# Editing a nanobody against a Bacteroidota SH3 domain-containing protein

The starting design was a 112-residue nanobody that sat against short strands and neighbouring loops of an SH3 domain-containing protein from Bacteroidota. All structures and binding effects described here were computed, and none was measured.

Target sequence: MKTLTTILTLLILIGCSNHKSETSSTENRTELIPEPEQDTQEALDEPQVDQNTNKNEKCNCKGIVDWEQDVKVPVYNKPNGQLIDTVSHDIEGEDFLTFNLFDSEEDYFKVEIRRAISGQAKSGWIKKDDYLGTYASNYSDSDTLFLYSNPDKSSAPTDTITKYYTELYQILDCKSNWVKVRMEKGNKEYQGWMEPGMQCPSPYTTCN

Starting nanobody: EVQLVESGGGLVQAGGSLRLSCVASGIIIDDDFMAWYRQPPGNERDWVATIVRSSTKYADSVKGRFTVSRDNAKNTLYLQMNSLEPEDTATYYCWDKEYDIWGQGTLVTVSS

This is the structural model for those sequences.
């Protein structure tokens, strides 16, 4: 059973900075930044990347590898294919693995995975496991986190979580910007589709 | 011993209103995850509305016309149905997820 790690307690402080993406910092975008891109002429927060770029891809979501586990994540060239890399956290540097999620097969995710601060991204397939997930965005006890039967807010809720929990929600599947998740607390298991606005795929903030 | 009993169904003209009741006995429904479902003739059961604590969610087809509510003192779940349409014709069921029990249903027929 994992104890609250005293060394990481400060990371979870509510001191959510004014820059939500501060720690995710410029690293992730370095491979794209060099060009005097026409900056944000109209790509203003429009997820244009996931709309048109990959009609073959099932989703455009984000996830994390559980920062409390010292895991080695094998990366494959295809599902059940050849190992092309093995990636891990830099625990001493508090530089934890994050990934972009583009497709979900039965046992594998298609990802672009990297250490959040320093890492060069690696593209490939990783096997699904309970250390791959997202946290929930912070919400008050007067609110409720709904999980849905389909990746659609008009679908029937399957579960609700009325208390905010800091546990990782394991990602089981993805579609569009939605992730299907599972989380156990006590004797209860919660499962369903989590909407994009409630996803917090970061070990550094509780999101808004 | 434990049961949910729906009532309030009937025949109503399009544009009309009905209020369904779901009275629970043998359990206390306070705060429970409860829902209304409906089964149109010859079709599968469709989700209508959910309430848990005071939070509510609605299927798009009924949003703005139907309201789910709960009276804890009467141990009763309600469905207020306004601006009824012929497509709302169905047998309506209440469900309590915590006990996984269903009522026997109440028929609503909306005539045009």
């Amino acid at each position: 059973m994992k104890t609250l790690t005293t060394i990481l307690t400060l990371l979870i402080l509510i001191g959510c900075s004014n820059h939500k993406s501060e720690t995710s910092s410029t690293e992730n975008r370095t491979e794209l930044i060099p060009e005097p891109e026409q900056d944000t002429q109209e790509a203003l927060d429009e997820p244009q990347v996931d709309q048109n770029t990959n009609k073959n891809e099932k989703c455009n979501c984000k996830g994390i590898v559980d920062w409390e586990q010292d895991v080695k994540v094998p990366v494959y060239n295809k599902p059940n294919g050849q190992l092309i890399d093995t990636v891990s956290h830099d625990i001493e540097g508090e530089d934890f693995l994050t990934f972009n999620l583009f497709d979900s097969e039965e046992d594998y995710f298609k990802v672009e995975i990297r250490r959040a601060i320093s890492g060069q991204a690696k593209s490939g397939w990783i096997k699904k496991d309970d250390y791959l997930g997202t946290y929930a965005s912070n919400y008050s006890d007067s609110d409720t986190l709904f999980l849905y039967s389909n990746p659609d807010k008009s679908s029937a809720p399957t579960d609700t979580i009325t208390k905010y929990y800091t546990e990782l929600y394991q990602i089981l599947d993805c579609k569009s910007n939605w992730v299907k998740v599972r989380m156990e607390k006590g004797n209860k298991e919660y499962q369903g589709w989590m909407e994009p606005g409630m996803q917090c795929p970061s070990p550094y903030t509780t999101c808004n | 011993e434990v049961q949910l009993v729906e009532s309030g169904g009937g025949l109503v003209q399009a544009g009309g209103s009905l209020r369904l009741s779901c009275v629970a006995s043998g359990i206390i429904i306070d705060d429970d995850f409860m829902a209304w479902y409906r089964q149109p003739p010859g079709n599968e059961r469709d989700w209508v509305a959910t309430i848990v604590r005071s939070s509510t969610k609605y299927a798009d087809s009924v949003k703005g016309r139907f309201t789910v509510s709960r009276d804890n003192a009467k141990n009763t779940l309600y469905l207020q149905m306004n601006s009824l349409e012929p497509e709302d014709t169905a047998t309506y069921y209440c469900w309590d997820k915590e006990y996984d029990i269903w009522g026997q249903g109440t028929l609503v027929t909306v005539s045009s």

Numbering runs sequentially along each chain, not by an antibody scheme, and every residue numbered above 140 belongs to the target.

In CDR1, Phe33 lay along the target's Pro157 to Thr160, while framework Trp47 covered Ser155 to Pro157. In CDR2, Thr50 touched Pro157, and Val52, Ser55 and Lys57 gathered around Phe146. Arg53, Ser55 and Lys57 hydrogen-bonded to the Asp141 backbone, Thr144 and Tyr148, respectively. In CDR3, Lys97 formed a salt bridge with Asp159. Each mutant was built on and compared with the baseline, the best design so far.

## 1. Val52 to Gly

Val52 rested against the target's Phe146 and Thr160. The predicted binding outlook with Gly was strongly negative, and no reliable pose emerged. Removing the side chain probably left a hollow beside the aromatic ring and loosened CDR2.

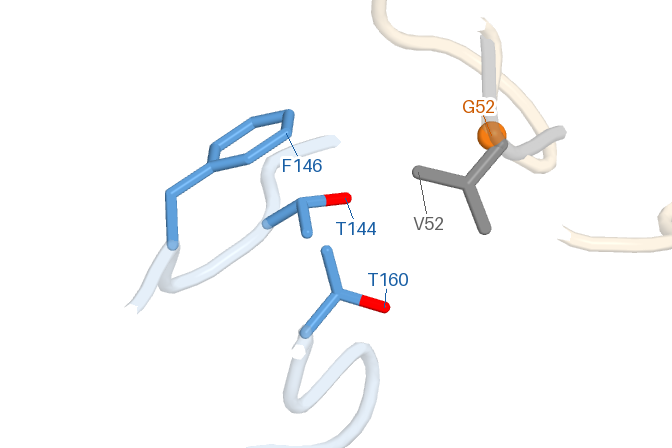
Val52 to Gly near Thr144, Phe146 and Thr160, with the old side chain gray, the new residue orange and the target's residues blue. The close-ups each come from a single predicted structure, whose polar contacts are dashed; a bond that most other predictions lack is treated as absent in the text.

## 2. Ser55 to Asp

Ser55 hydrogen-bonded to the target's Thr144 and touched Phe146. The Asp mutant was predicted to be strongly affinity-enhancing and became the baseline. Asp55 kept both contacts and also packed against Thr144, while Arg53 gained a hydrogen bond to the Asp143 backbone. A carboxylate accepts hydrogen bonds well, and it may have settled this loop against the target.

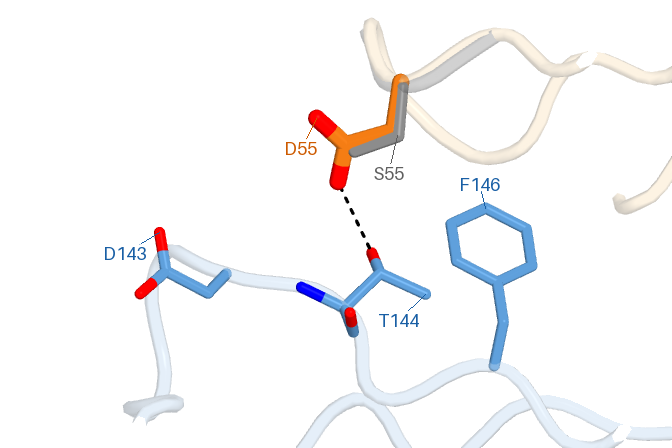
Ser55 to Asp beside the target's Asp143, Thr144 and Phe146.

## 3. Ser54 to Asp and Lys97 to Ser

Ser54 had no lasting target contact, whereas Lys97 paired with Asp159. After these edits, the binder was expected to bind tighter, and both were carried forward. Neither new residue held the target steadily, but the pose shifted and Glu98 formed a salt bridge with the target's Lys188. That pair may have offset the lost one, though neither edit could be credited alone.

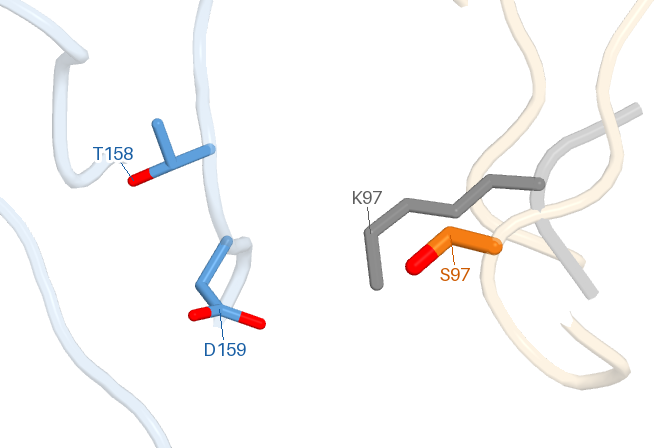
Lys97 to Ser near the target's Thr158 and Asp159.

## 4. Val52 to Gly and Asp55 to Glu

Val52 touched the target's Thr144, Phe146 and Thr160, and Asp55 bonded to Thr144 and leaned on Phe146. Binding-wise, the mutant was predicted to be severely impaired, with no trustworthy placement. Gly52 had already been damaging alone, so this said little about the longer Glu.

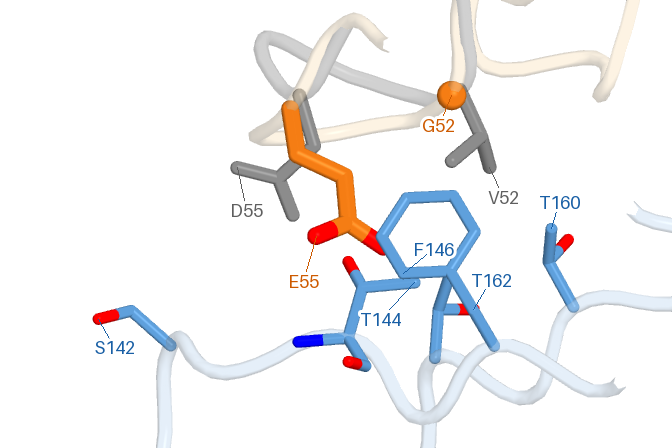
Val52 to Gly and Asp55 to Glu near the target's Thr144, Phe146 and Thr160.

## 5. Phe33 to Met and Lys57 to Arg

Phe33 covered the target's Pro157 to Thr160, and Lys57 lay against Phe146 and Pro157. This mutant offered no clear gain or loss in modelled binding, so the baseline stayed. Met33 covered the same stretch and Arg57 added a hydrogen bond to Tyr148, but the pose moved and Arg53 lost its bond to the Asp143 backbone. These changes may have cancelled out.

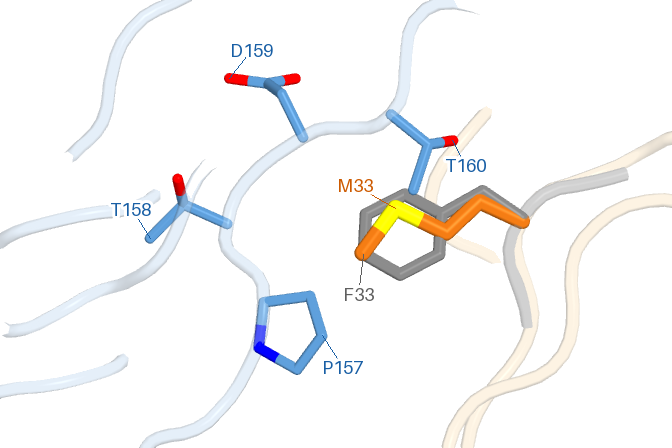
Phe33 to Met along the target's Pro157, Thr158, Asp159 and Thr160.

## 6. Phe33 to Tyr and Arg53 to Pro

Phe33 lay along the target's Pro157 to Thr160, while Arg53 hydrogen-bonded to Thr144 and the backbones of Asp143 and Thr162. The computed effect on binding was a large impairment, without a dependable pose. Proline cannot donate hydrogen bonds and restricts the backbone, making it a plausible cause, although the Tyr hydroxyl may have contributed.

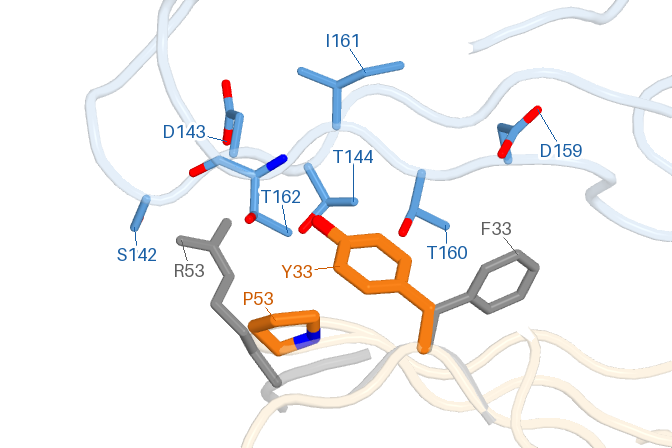
Phe33 to Tyr and Arg53 to Pro near the target's Asp143, Thr144, Asp159, Thr160 and Thr162.

## 7. Phe33 to Met and Tyr99 to Thr

Phe33 contacted the target's Pro157 to Thr160, whereas Tyr99 had no regular partner on the target. The predicted outlook for this pair was negative, and it was set aside. Met33 preserved the packing and Thr99 made no stable contact, while the pose shifted and the bond from Arg53 to Asp143 disappeared. Mutant 5 had lost that bond without penalty, so the contacts did not explain the decline.

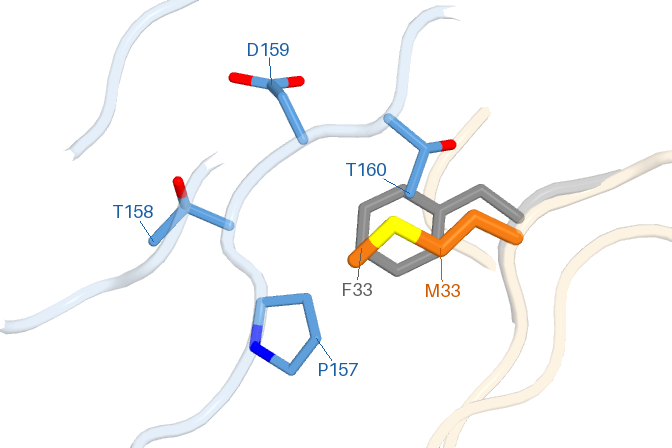
Phe33 to Met against the target's Pro157 to Thr160.

## 8. Phe33 to His and Thr50 to Trp

Both Phe33 and Thr50 touched the target's Pro157, with Phe33 extending to Thr160. The mutant was classed as sharply affinity-lowering in the prediction and could not be placed with confidence. Bulky Trp may have crowded Pro157, or the more polar His may have packed poorly.

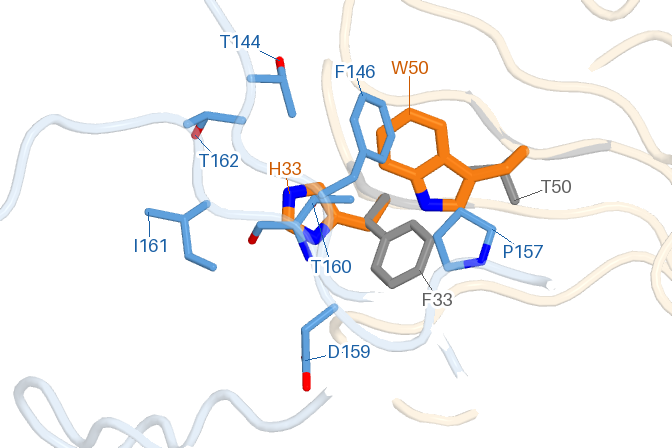
Phe33 to His and Thr50 to Trp near the target's Phe146, Pro157, Asp159 and Thr160.

## 9. Arg53 to Pro and Lys57 to Leu

Arg53 bonded to the target's Asp143, Thr144 and Thr162, and Lys57 rested on Phe146 and Pro157. After these edits, the binder was expected to bind far more loosely, and its pose was uncertain. Sharing Pro53 with mutant 6 strengthened the suspicion that arginine's hydrogen bonds mattered, but left Leu57's effect unknown.

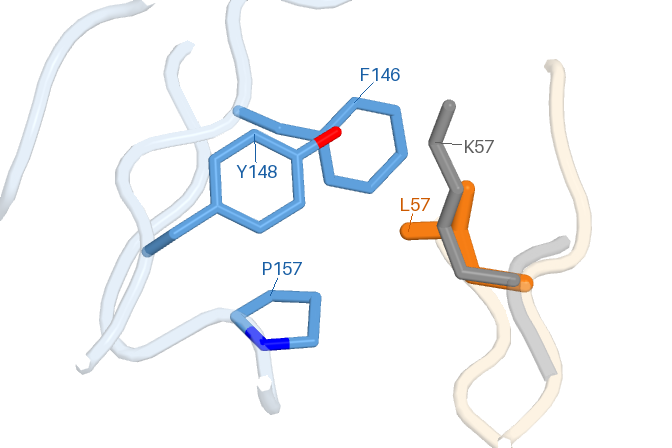
Lys57 to Leu near the target's Phe146, Tyr148 and Pro157.

## 10. Lys57 to Arg

Lys57 packed against the target's Phe146 and Pro157. Binding-wise, the Arg mutant was predicted to be essentially unchanged, and Lys stayed. Arg57 kept that packing and bonded to Tyr148, while the pose shifted and Arg53 let go of Asp143, apparently trading one hydrogen bond for another. The resemblance to mutant 5 suggested that Met33 had been roughly neutral there.

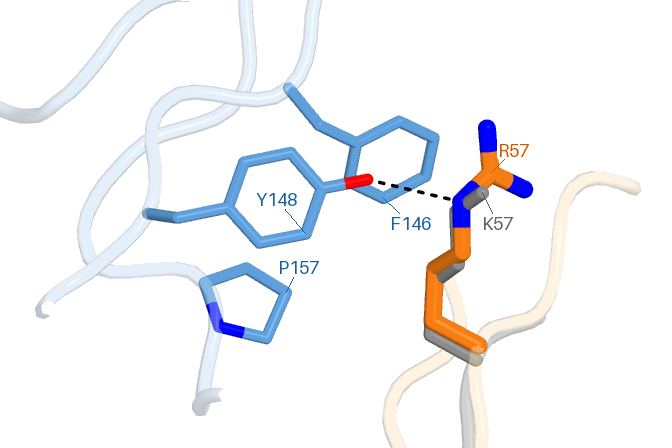
Lys57 to Arg beside the target's Phe146, Tyr148 and Pro157.

## 11. Arg53 to Ser and Glu98 to Lys

Arg53 engaged the target's Asp143, Thr144 and Thr162, and Glu98 paired with Lys188. This mutant was dropped, with much worse predicted binding. The pose moved, and neither new residue kept hold of the target. Ser was probably too short to replace arginine, and Lys98 turned an attractive charge pair into a potentially repulsive one. Their shares of the loss could not be separated.

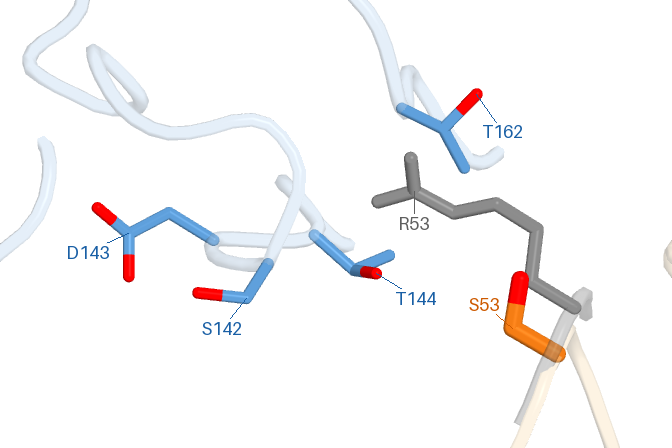
Arg53 to Ser near the target's Ser142, Asp143, Thr144 and Thr162.

## 12. Phe33 to Met and Ser97 to Lys

Phe33 spanned the target's Pro157 to Thr160, while Ser97 made no persistent contact. The computed effect on binding was an improvement, and both edits entered the baseline. In a shifted pose, Met33 maintained the packing and Lys97 restored the salt bridge with Asp159. That bridge was a plausible source of the gain, since Met33 had brought no evident benefit before, but neither edit was tested alone.

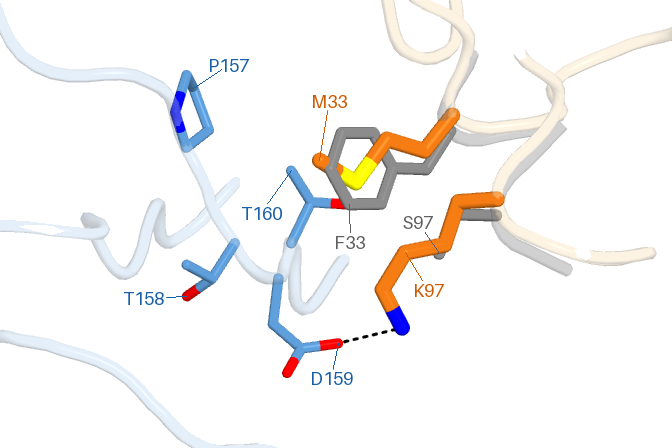
Phe33 to Met and Ser97 to Lys along the target's Pro157 to Thr160.

## 13. Met33 to Trp and Lys57 to Met

Met33 covered the target's Pro157 to Thr160, and Lys57 touched Phe146 and Pro157. The predicted binding outlook was strongly negative, so the baseline stood. Trp33 covered the same residues, Met57 exchanged Pro157 for Tyr148, and the binder's Asp60 reached Ser154. However, Val52 left Phe146 and the Lys97 salt bridge broke. The larger ring, the lost charge at position 57, or both may have unsettled those contacts.

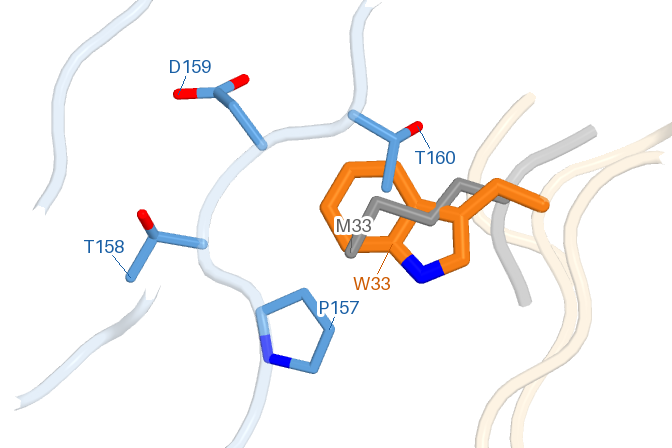
Met33 to Trp against the target's Pro157 to Thr160.

## 14. Thr50 to Asp and Asp55 to Thr

Thr50 touched the target's Pro157, while Asp55 bonded to Thr144 and contacted Phe146. The mutant was predicted to be strongly affinity-lowering and found no convincing pose. Asp50 may have buried a charge against the nonpolar proline ring, while Thr55 gave up a carboxylate that had been favorable.

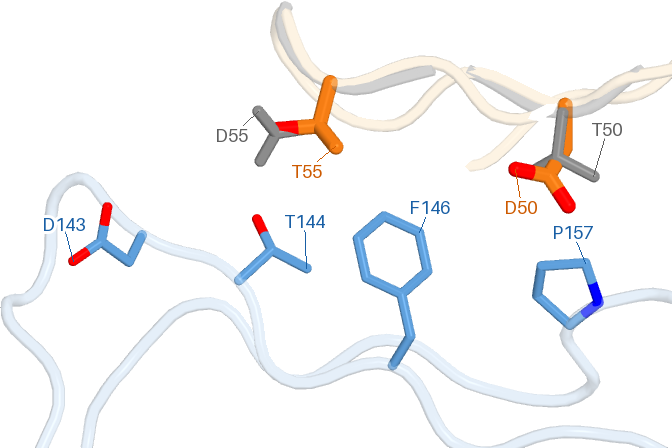
Thr50 to Asp and Asp55 to Thr near the target's Asp143, Thr144, Phe146 and Pro157.

## 15. Met33 to Val

Met33 lay along the target's Pro157 to Thr160. After the edit to Val, the binder was expected to bind much more weakly, with no well-defined pose. Short, branched Val probably could not span the surface that Phe and Met had covered.

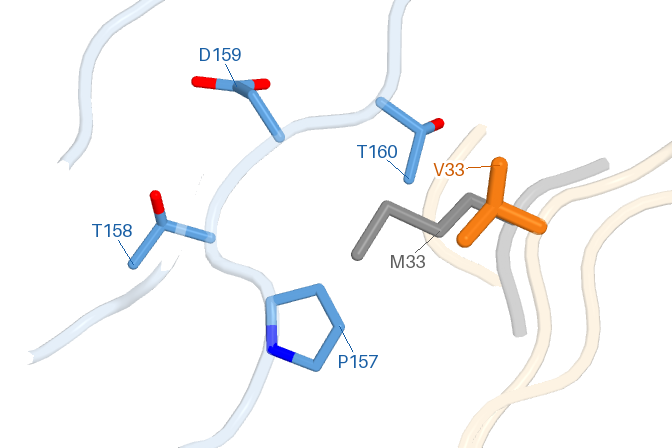
Met33 to Val near the target's Pro157 to Thr160.

## What the target wants from a binder

The best design was mutant 12, which had a confidently modelled interface and far better predicted binding than the start. It carried Phe33 to Met, Ser54 to Asp and Ser55 to Asp, with position 97 back at Lys.

Final nanobody: EVQLVESGGGLVQAGGSLRLSCVASGIIIDDDMMAWYRQPPGNERDWVATIVRDDTKYADSVKGRFTVSRDNAKNTLYLQMNSLEPEDTATYYCWDKEYDIWGQGTLVTVSS

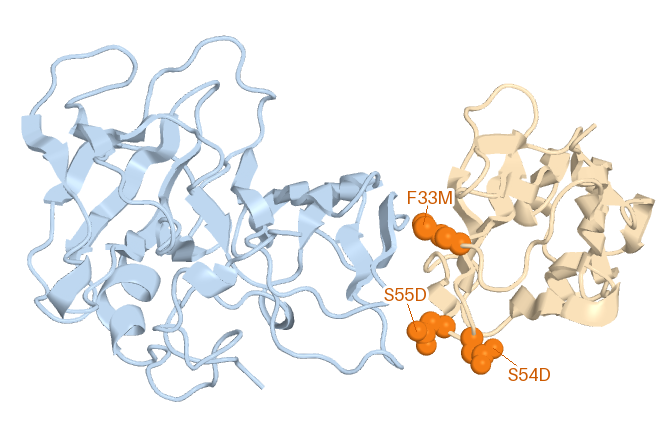
The final complex, with the target pale blue, the binder pale orange and side chains that differ from the start as orange spheres.

The predictions favored nonpolar cover over the target's Phe146 and Pro157 to Thr160: Met or Phe at binder position 33, Val at 52 and a long Lys or Arg at 57. Trp47, never varied, and the small Thr50 completed the packing on Pro157.

Around this patch, they favored Asp55 facing Thr144, the only gain traced to a single edit, and Arg53 bonding to the target backbone at Asp141, Asp143 and Thr162. A CDR3 salt bridge was present in each successive baseline, finally between Lys97 and Asp159.

The clearest edits to avoid were those that shrank the packing residues, Gly at 52 and Val at 33. Replacing Arg53, putting bulk or charge at 50, and placing Tyr, His or Trp at 33 were also disfavored, though only in combination with other edits.